User: The quinol monooxygenase YgiN from Glycomyces presents a strand edge where oily side chains lie among charged ones. How can a minibinder cover such a surface while satisfying its polar groups?

Target: MITVHAYLHALPEHREAYLDGLRALQAATLEHDTGCLAYRFWEALDEPNTFICVEAWADIAALNAHLDAPHHTEIAAHLDPYRAAPADVQVFESTPISL

Starting binder: RREKVRKLKEEFLEFVERAWRETFRDDPEARRAPPPIFRFILIDNGEGVKIDVYLRIPKNVKDEKKLRRFRRELRKEYRRLLRKYR

The predicted pose of the binder on its target:
């Protein structure tokens, strides 16, 4: 399983446009990207306008197909003017454990 | 250590429930909405455990002044709980 933490930063004056883009990306990803096991964005409690997308993918091929998909590339390009900083993406090979 | 994190999460989420109901007591849309949900990310880098907290606010809650007050109260309580369980 592949886990992704994408740290995202919106300009305060463009917050709502940024959120609209994140919502569109989430919806398109869940609808179209085979092998997506989880995909949701969240906002940091201590840092307004800082978000994380928490993702799970069946394998690296599924993640790479997502990164190449038109809905990803088009929405990412639309979000670029609204970013306060570049996205910071961490990718992990992960194994779920039970407690 | 895991028990301390579990207790911290439990106390924080109980506070969230109360703070949400108090802050939005007179807002019909917020009263019908489920409370905000939270994600806790624990980072253990060998020196200690950092706990980052993320939230989602229901889309139909639009009173920005109350939302800012609500988030401020949550940050205060979260910092208090970090000290309590450290």
């Amino acid at each position: 399983m592949i886990t992704v933490h994408a740290y995202l930063h919106a300009l305060p004056e463009h917050r709502e446009a940024y959120l609209d883009g994140l919502r569109a990306l989430q919806a398109a990803t869940l609808e179209h990207d085979t092998g997506c096991l989880a995909y949701r964005f969240w906002e940091a409690l201590d840092e307004p306008n800082t978000f994380i997308c928490v993702e799970a993918w069946a394998d690296i091929a599924a993640l790479n197909a997502h990164l190449d998909a038109p809905h990803h590339t088009e929405i990412a390009a639309h979000l670029d003017p609204y970013r306060a900083a570049p996205a910071d993406v961490q990718v992990f090979e992960s194994t779920p454990i039970s407690l | 250590r895991r028990e301390k994190v579990r207790k911290l999460k439990e106390e924080f989420l109980e506070f969230v429930e109360r703070a949400w109901r108090e802050t939005f007591r007179d807002d019909p849309e917020a009263r019908r909405a489920p409370p905000p949900i939270f994600r806790f990310i624990l980072i253990d880098n060998g020196e200690g455990v950092k706990i980052d907290v993320y939230l989602r606010i229901p889309k139909n809650v639009k009173d920005e002044k109350k939302l800012r007050r609500f988030r401020r109260e949550l940050r205060k309580e979260y910092r208090r709980l970090l000290r309590k369980y450290r």

Expert: The starting binder pairs its second strand with that edge, through backbone hydrogen bonds to target E43 and L45, and gathers side chains around target W42 and L45. All structures and binding changes here are computed from modelled interfaces, not measured. Each variant is compared with the parent, the best design so far.

User: What does V53M do?

Expert: Predicted binding is reduced, so the parent stays. Binder V53, in the second strand, rests against target L45 and shares a backbone hydrogen bond with it. The methionine variant has no reliable modelled pose, so crowding by the longer side chain is only a possible explanation.

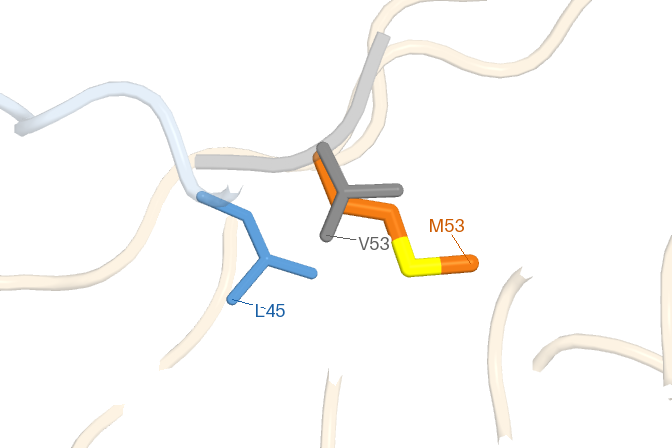
V53M beside target L45, with the old side chain gray, the new one orange and target residues blue. Here and below, any dashes link polar atoms that lie close in one sampled model; only those that persist from model to model count as bonds in the text.

User: What about R56E?

Expert: It is predicted to bind more tightly and becomes the parent. On the second strand, binder R56 hydrogen-bonds to the backbone of target F41 but sits near the positive target R40. Glutamate gives up that bond and forms a salt bridge with R40, plausibly turning repulsion into attraction. Binder I57 also settles against target L19, F41 and W42.

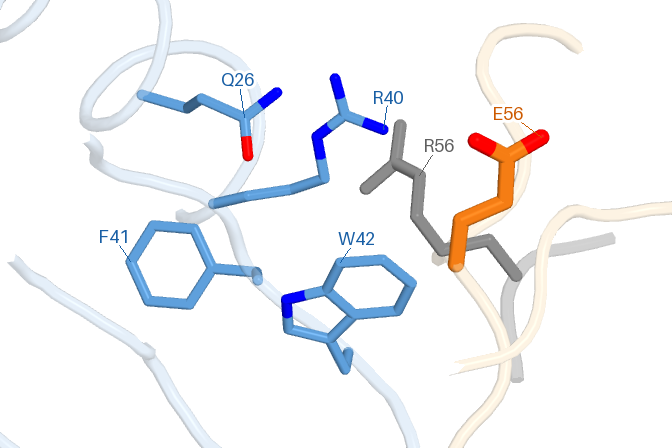
R56E with target Q26, R40, F41 and W42.

User: And R39E+V53P?

Expert: This variant scores far below the parent and cannot be placed confidently. In the parent, first-strand R39 lies against target W42 and V54, while binder V53 pairs with target L45. Proline lacks a backbone NH and could disrupt that pairing, but either substitution may be responsible.

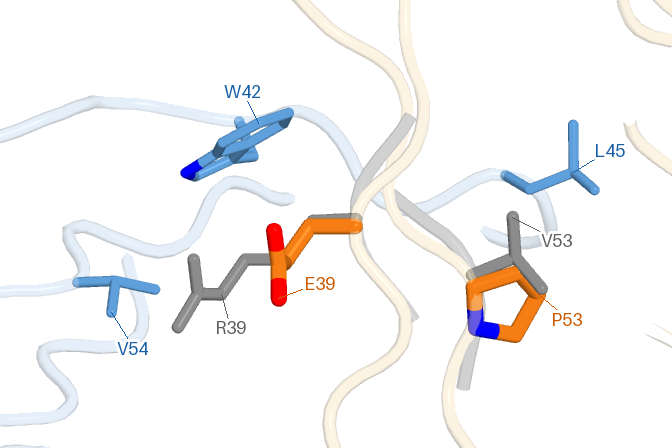
R39E+V53P with target W42, L45 and V54.

User: How does R39L+Y78F fare?

Expert: Predicted binding is improved, and both substitutions carry forward. Binder L39 keeps the contact with target W42 but not target V54, and F78 in the third helix touches target L45 as tyrosine does. Both remove polar groups beside hydrophobic surface, which may help, though their effects are not separated.

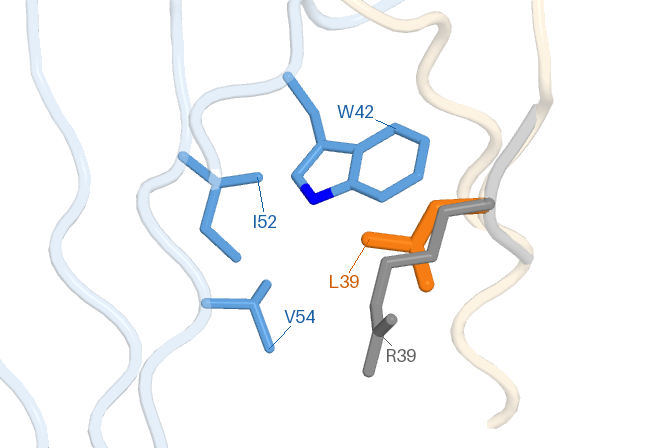
R39L with target W42, I52 and V54.

User: What happens with Y54D?

Expert: It is predicted to bind far more weakly. Binder Y54 spreads from the second strand across target W42, E43, A44 and I52. No dependable pose emerges with aspartate, which is probably too small and too polar to replace that ring.

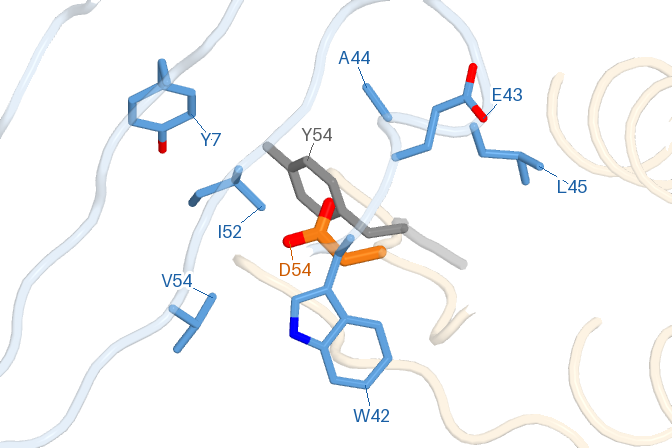
Y54D with target residues including W42, E43, A44 and I52.

User: And E56M+R79M?

Expert: The pair scores below the parent. Binder M56 touches target R40 and W42 but cannot form the salt bridge to R40. In the third helix, M79 loses arginine's bridge to target D46, and binder R75 stops resting on target L45. Either missing charge pair could matter.

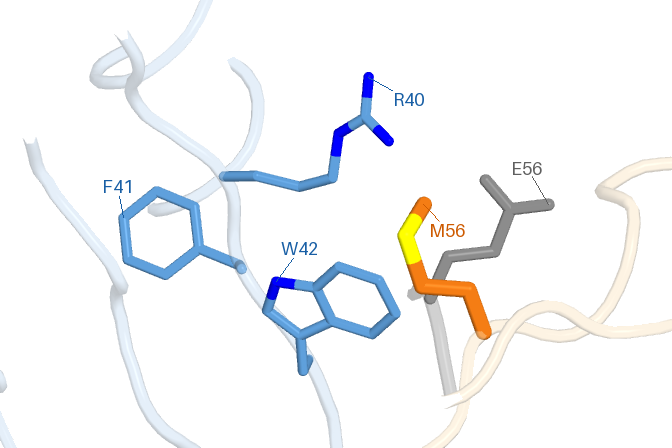
E56M with target R40, F41 and W42.

User: What is the effect of F38V?

Expert: The variant is predicted to bind better and becomes the parent. This first-strand position only grazes target W42 with either side chain, and binder F78 loses its packing against target L45. The contacts do not explain the gain.

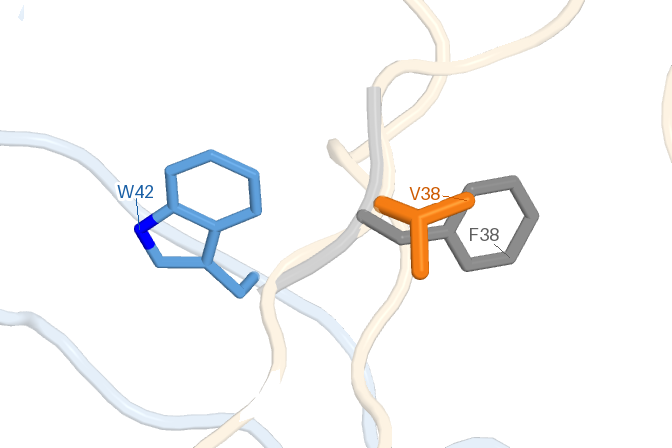
F38V beside target W42.

User: How about I57H?

Expert: Predicted binding is reduced. Binder I57, in the loop after the second strand, nestles among target L19, F41, W42 and F51. Histidine keeps L19 and hydrogen-bonds to target E43 but leaves the aromatic residues. That bond, and new contacts from binder R71, apparently do not repay the lost hydrophobic packing.

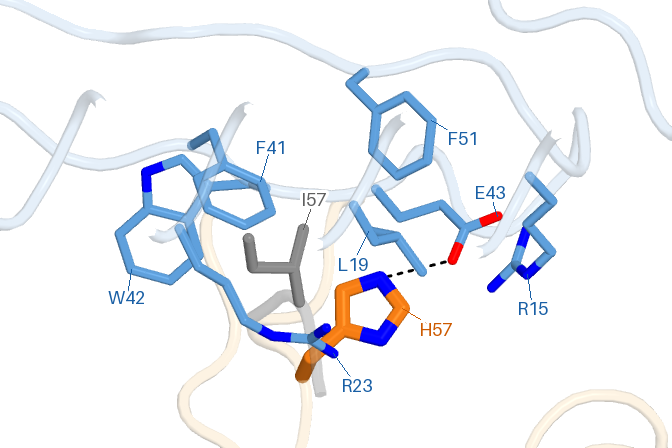
I57H with target residues including L19, F41, W42, E43 and F51.

User: And L39T?

Expert: It is predicted to bind worse, although binder R71 gains a salt bridge with target E43. Threonine still touches target W42, but being smaller and more polar than leucine, it may cover the ring less well.

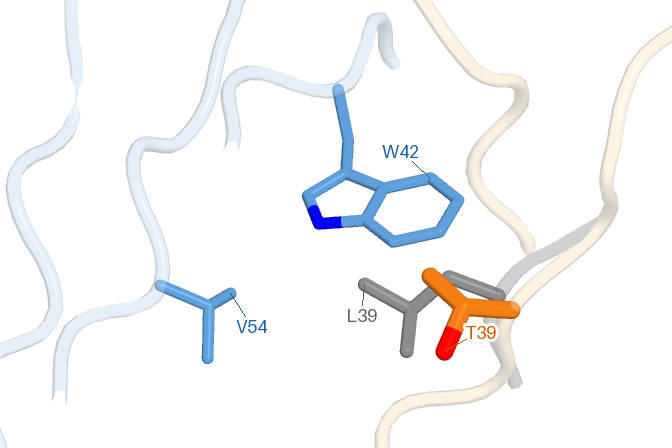
L39T with target W42 and V54.

User: What does I41K+V53A do?

Expert: Predicted binding is essentially unchanged, so the parent stays. First-strand I41 hardly reaches target I52, whereas lysine hydrogen-bonds to target Y7. Binder A53 preserves both the backbone bond and the packing with target L45. Binder L55 and F78 also gain contact with L45, and binder E64 pairs with target R15, all without a net benefit.

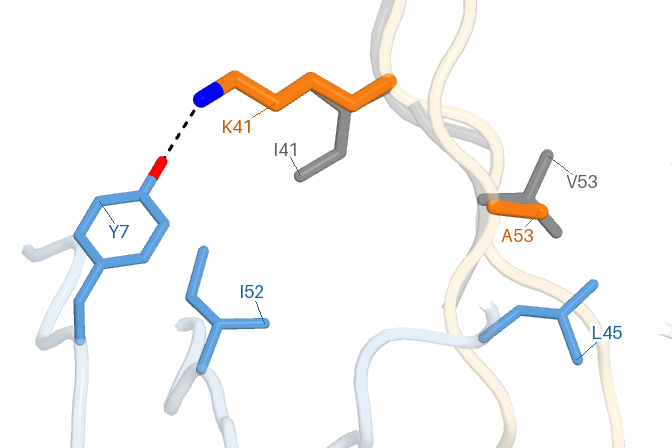
I41K+V53A with target Y7, L45 and I52.

User: What about I57R?

Expert: Predicted binding is greatly reduced. Of isoleucine's hydrophobic partners, arginine retains only target L19, and it brings positive charge near target R15 and R23. The backbone of binder P58 also loses its hydrogen bond to R23. Repulsion added to lost packing could explain why this fares worse than histidine.

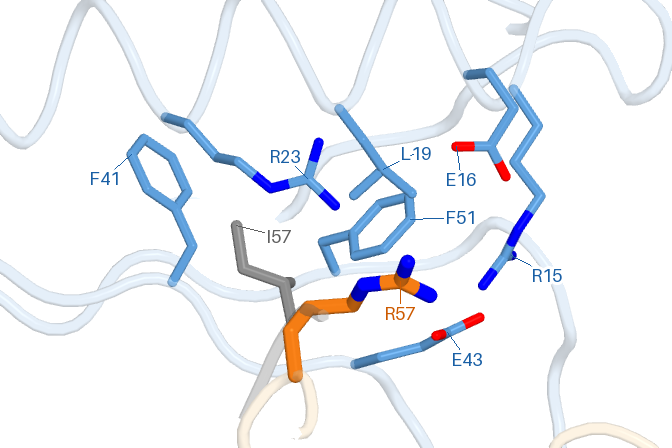
I57R with target residues including R15, L19, R23, F41 and F51.

User: And L55K+L74F?

Expert: It scores far below the parent. Second-strand K55 keeps the backbone bond to target E43 and adds a salt bridge there, but lies close to target R15. Third-helix F74 still touches target L45, while binder R75 loses its hydrogen bond to that residue's backbone. Charge repulsion, added bulk or both may be at fault.

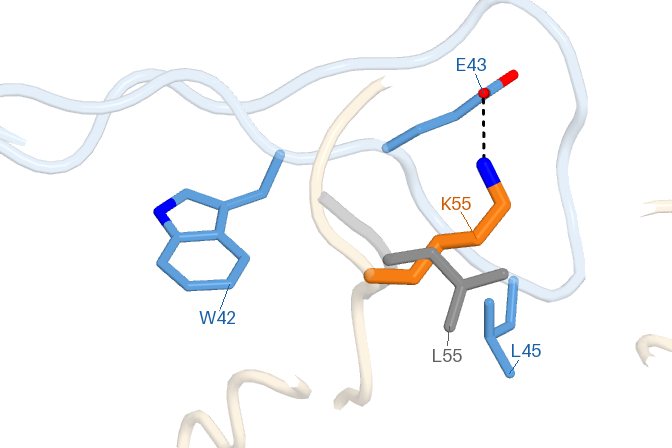
L55K with target W42, E43 and L45.

User: How does I37A+F78K compare?

Expert: It scores above the parent and replaces it. In a binder loop, A37 maintains isoleucine's contact with target W42. Where binder F78 only brushes target L45, lysine lies against it and forms a salt bridge with target D46, a good match for a hydrocarbon stem with a charged tip. Binder E64 and R71 gain bridges to target R15 and E43, respectively. Neither substitution can be credited alone.

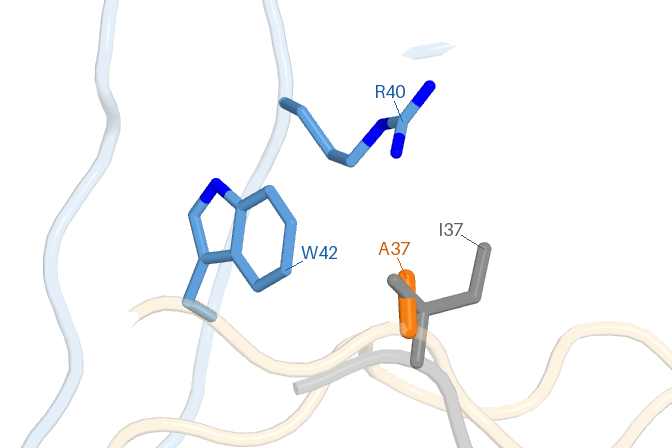
I37A with target R40 and W42.

User: What happens with E56Y+V61E?

Expert: The variant is predicted to bind much worse. In this parent, binder E56 rests on target W42, whereas tyrosine makes only glancing contact with target R40 and W42. Binder loop position 61 has no lasting target contact either way. A poor tyrosine fit is plausible, but an indirect effect of E61 remains possible.

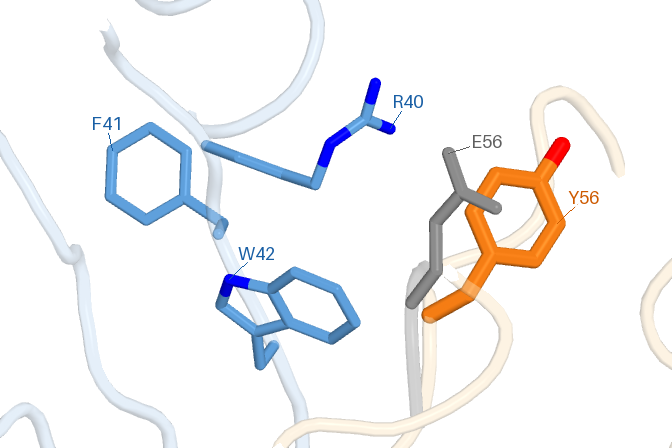
E56Y with target R40, F41 and W42.

User: And E56D+K59R?

Expert: Predicted binding is about the same, and the parent is kept. Binder D56 trades contact with target W42 for a salt bridge to target R40. In the binder loop, K59 skims target R23 and Q26, while arginine presses against R23 despite their like charges. The binder's P58 hydrogen bond and E64 salt bridge disappear, so gains and losses may cancel.

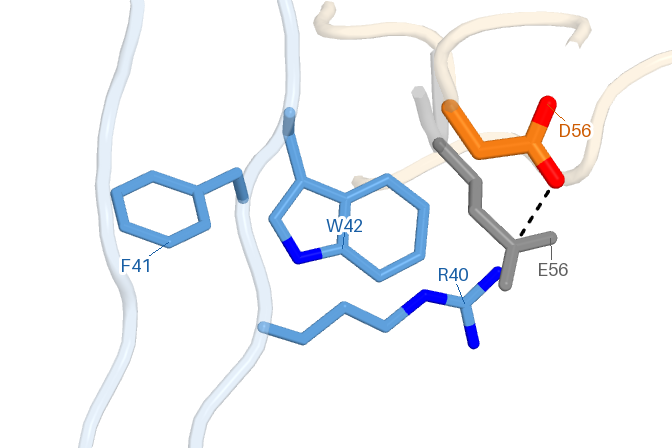
E56D with target R40, F41 and W42.

User: What about I57F+K59V?

Expert: This pair is predicted to bind more weakly. Binder F57 loses isoleucine's hydrophobic partners and merely grazes target E43, while V59 makes no stable contact. Polar links from binder P58, E64 and R75 also vanish. The ring may not fit where isoleucine does, though K59V could contribute.

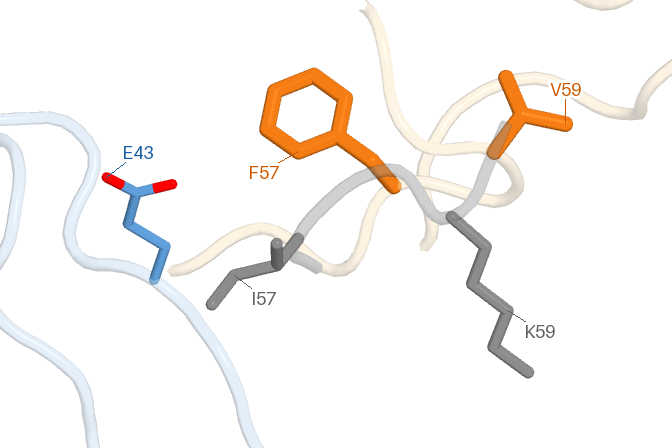
I57F+K59V near target E43, with the old binder laid onto the new pose.

User: And F12D+L39V?

Expert: Predicted binding is reduced. Binder F12, in the first helix, touches target L45, and aspartate loses that contact. Binder V39 still meets target W42. Binder Y54 and R71 lose contacts with target E43, although binder I57 gains a backbone bond to target F41. Uncovering L45 is a plausible cost, but the smaller residue at 39 may matter too.

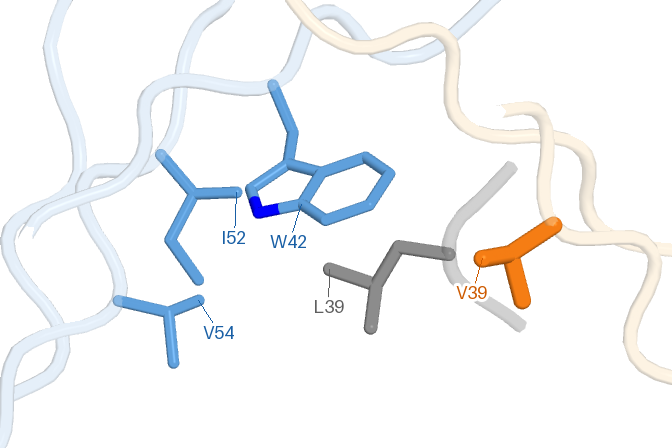
L39V with target W42, I52 and V54.

User: Which design comes out best overall?

Expert: The one carrying I37A+F38V+R39L+R56E+Y78K, with position 78 changing by way of phenylalanine. It is predicted to bind far better than the start, with a confidently modelled interface.

Final binder: RREKVRKLKEEFLEFVERAWRETFRDDPEARRAPPPAVLFILIDNGEGVKIDVYLEIPKNVKDEKKLRRFRRELRKEKRRLLRKYR

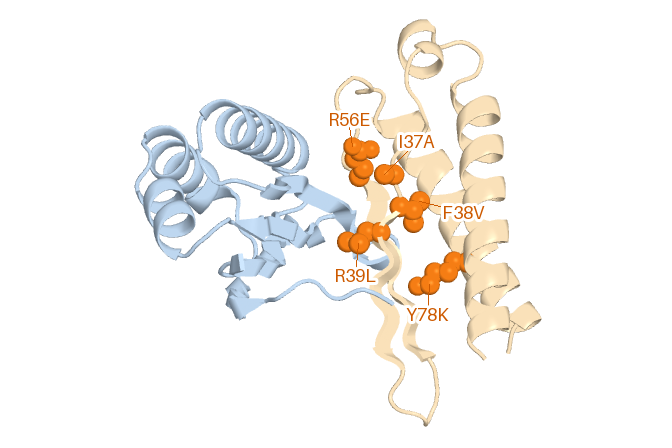
The final complex, with the target pale blue, the binder pale orange and side chains that differ from the start as orange spheres.

User: What does this target want from a binder?

Expert: The predictions favor a strand that pairs with target L45 and E43 through binder positions 53 and 55, flanked by well-fitting hydrophobic side chains. On the binder, that means a small residue such as valine at 53, tyrosine at 54, leucine at 39 against target W42, and isoleucine at 57 in the patch around target L19 and F41. Binder F12, L74, R75 and K78 surround target L45. Valine is preferred to phenylalanine at binder position 38, for unclear reasons.

Around this core, they favor complementary charge: an acidic residue at binder position 56 near target R40 and, less certainly, lysine at 78 near target D46. They disfavor polar replacements at binder positions 39, 54 and 57, methionine and probably proline at 53, and new positive charge at 57, and perhaps 55, near target R15. An extra hydrogen bond or salt bridge does not by itself ensure better predicted binding.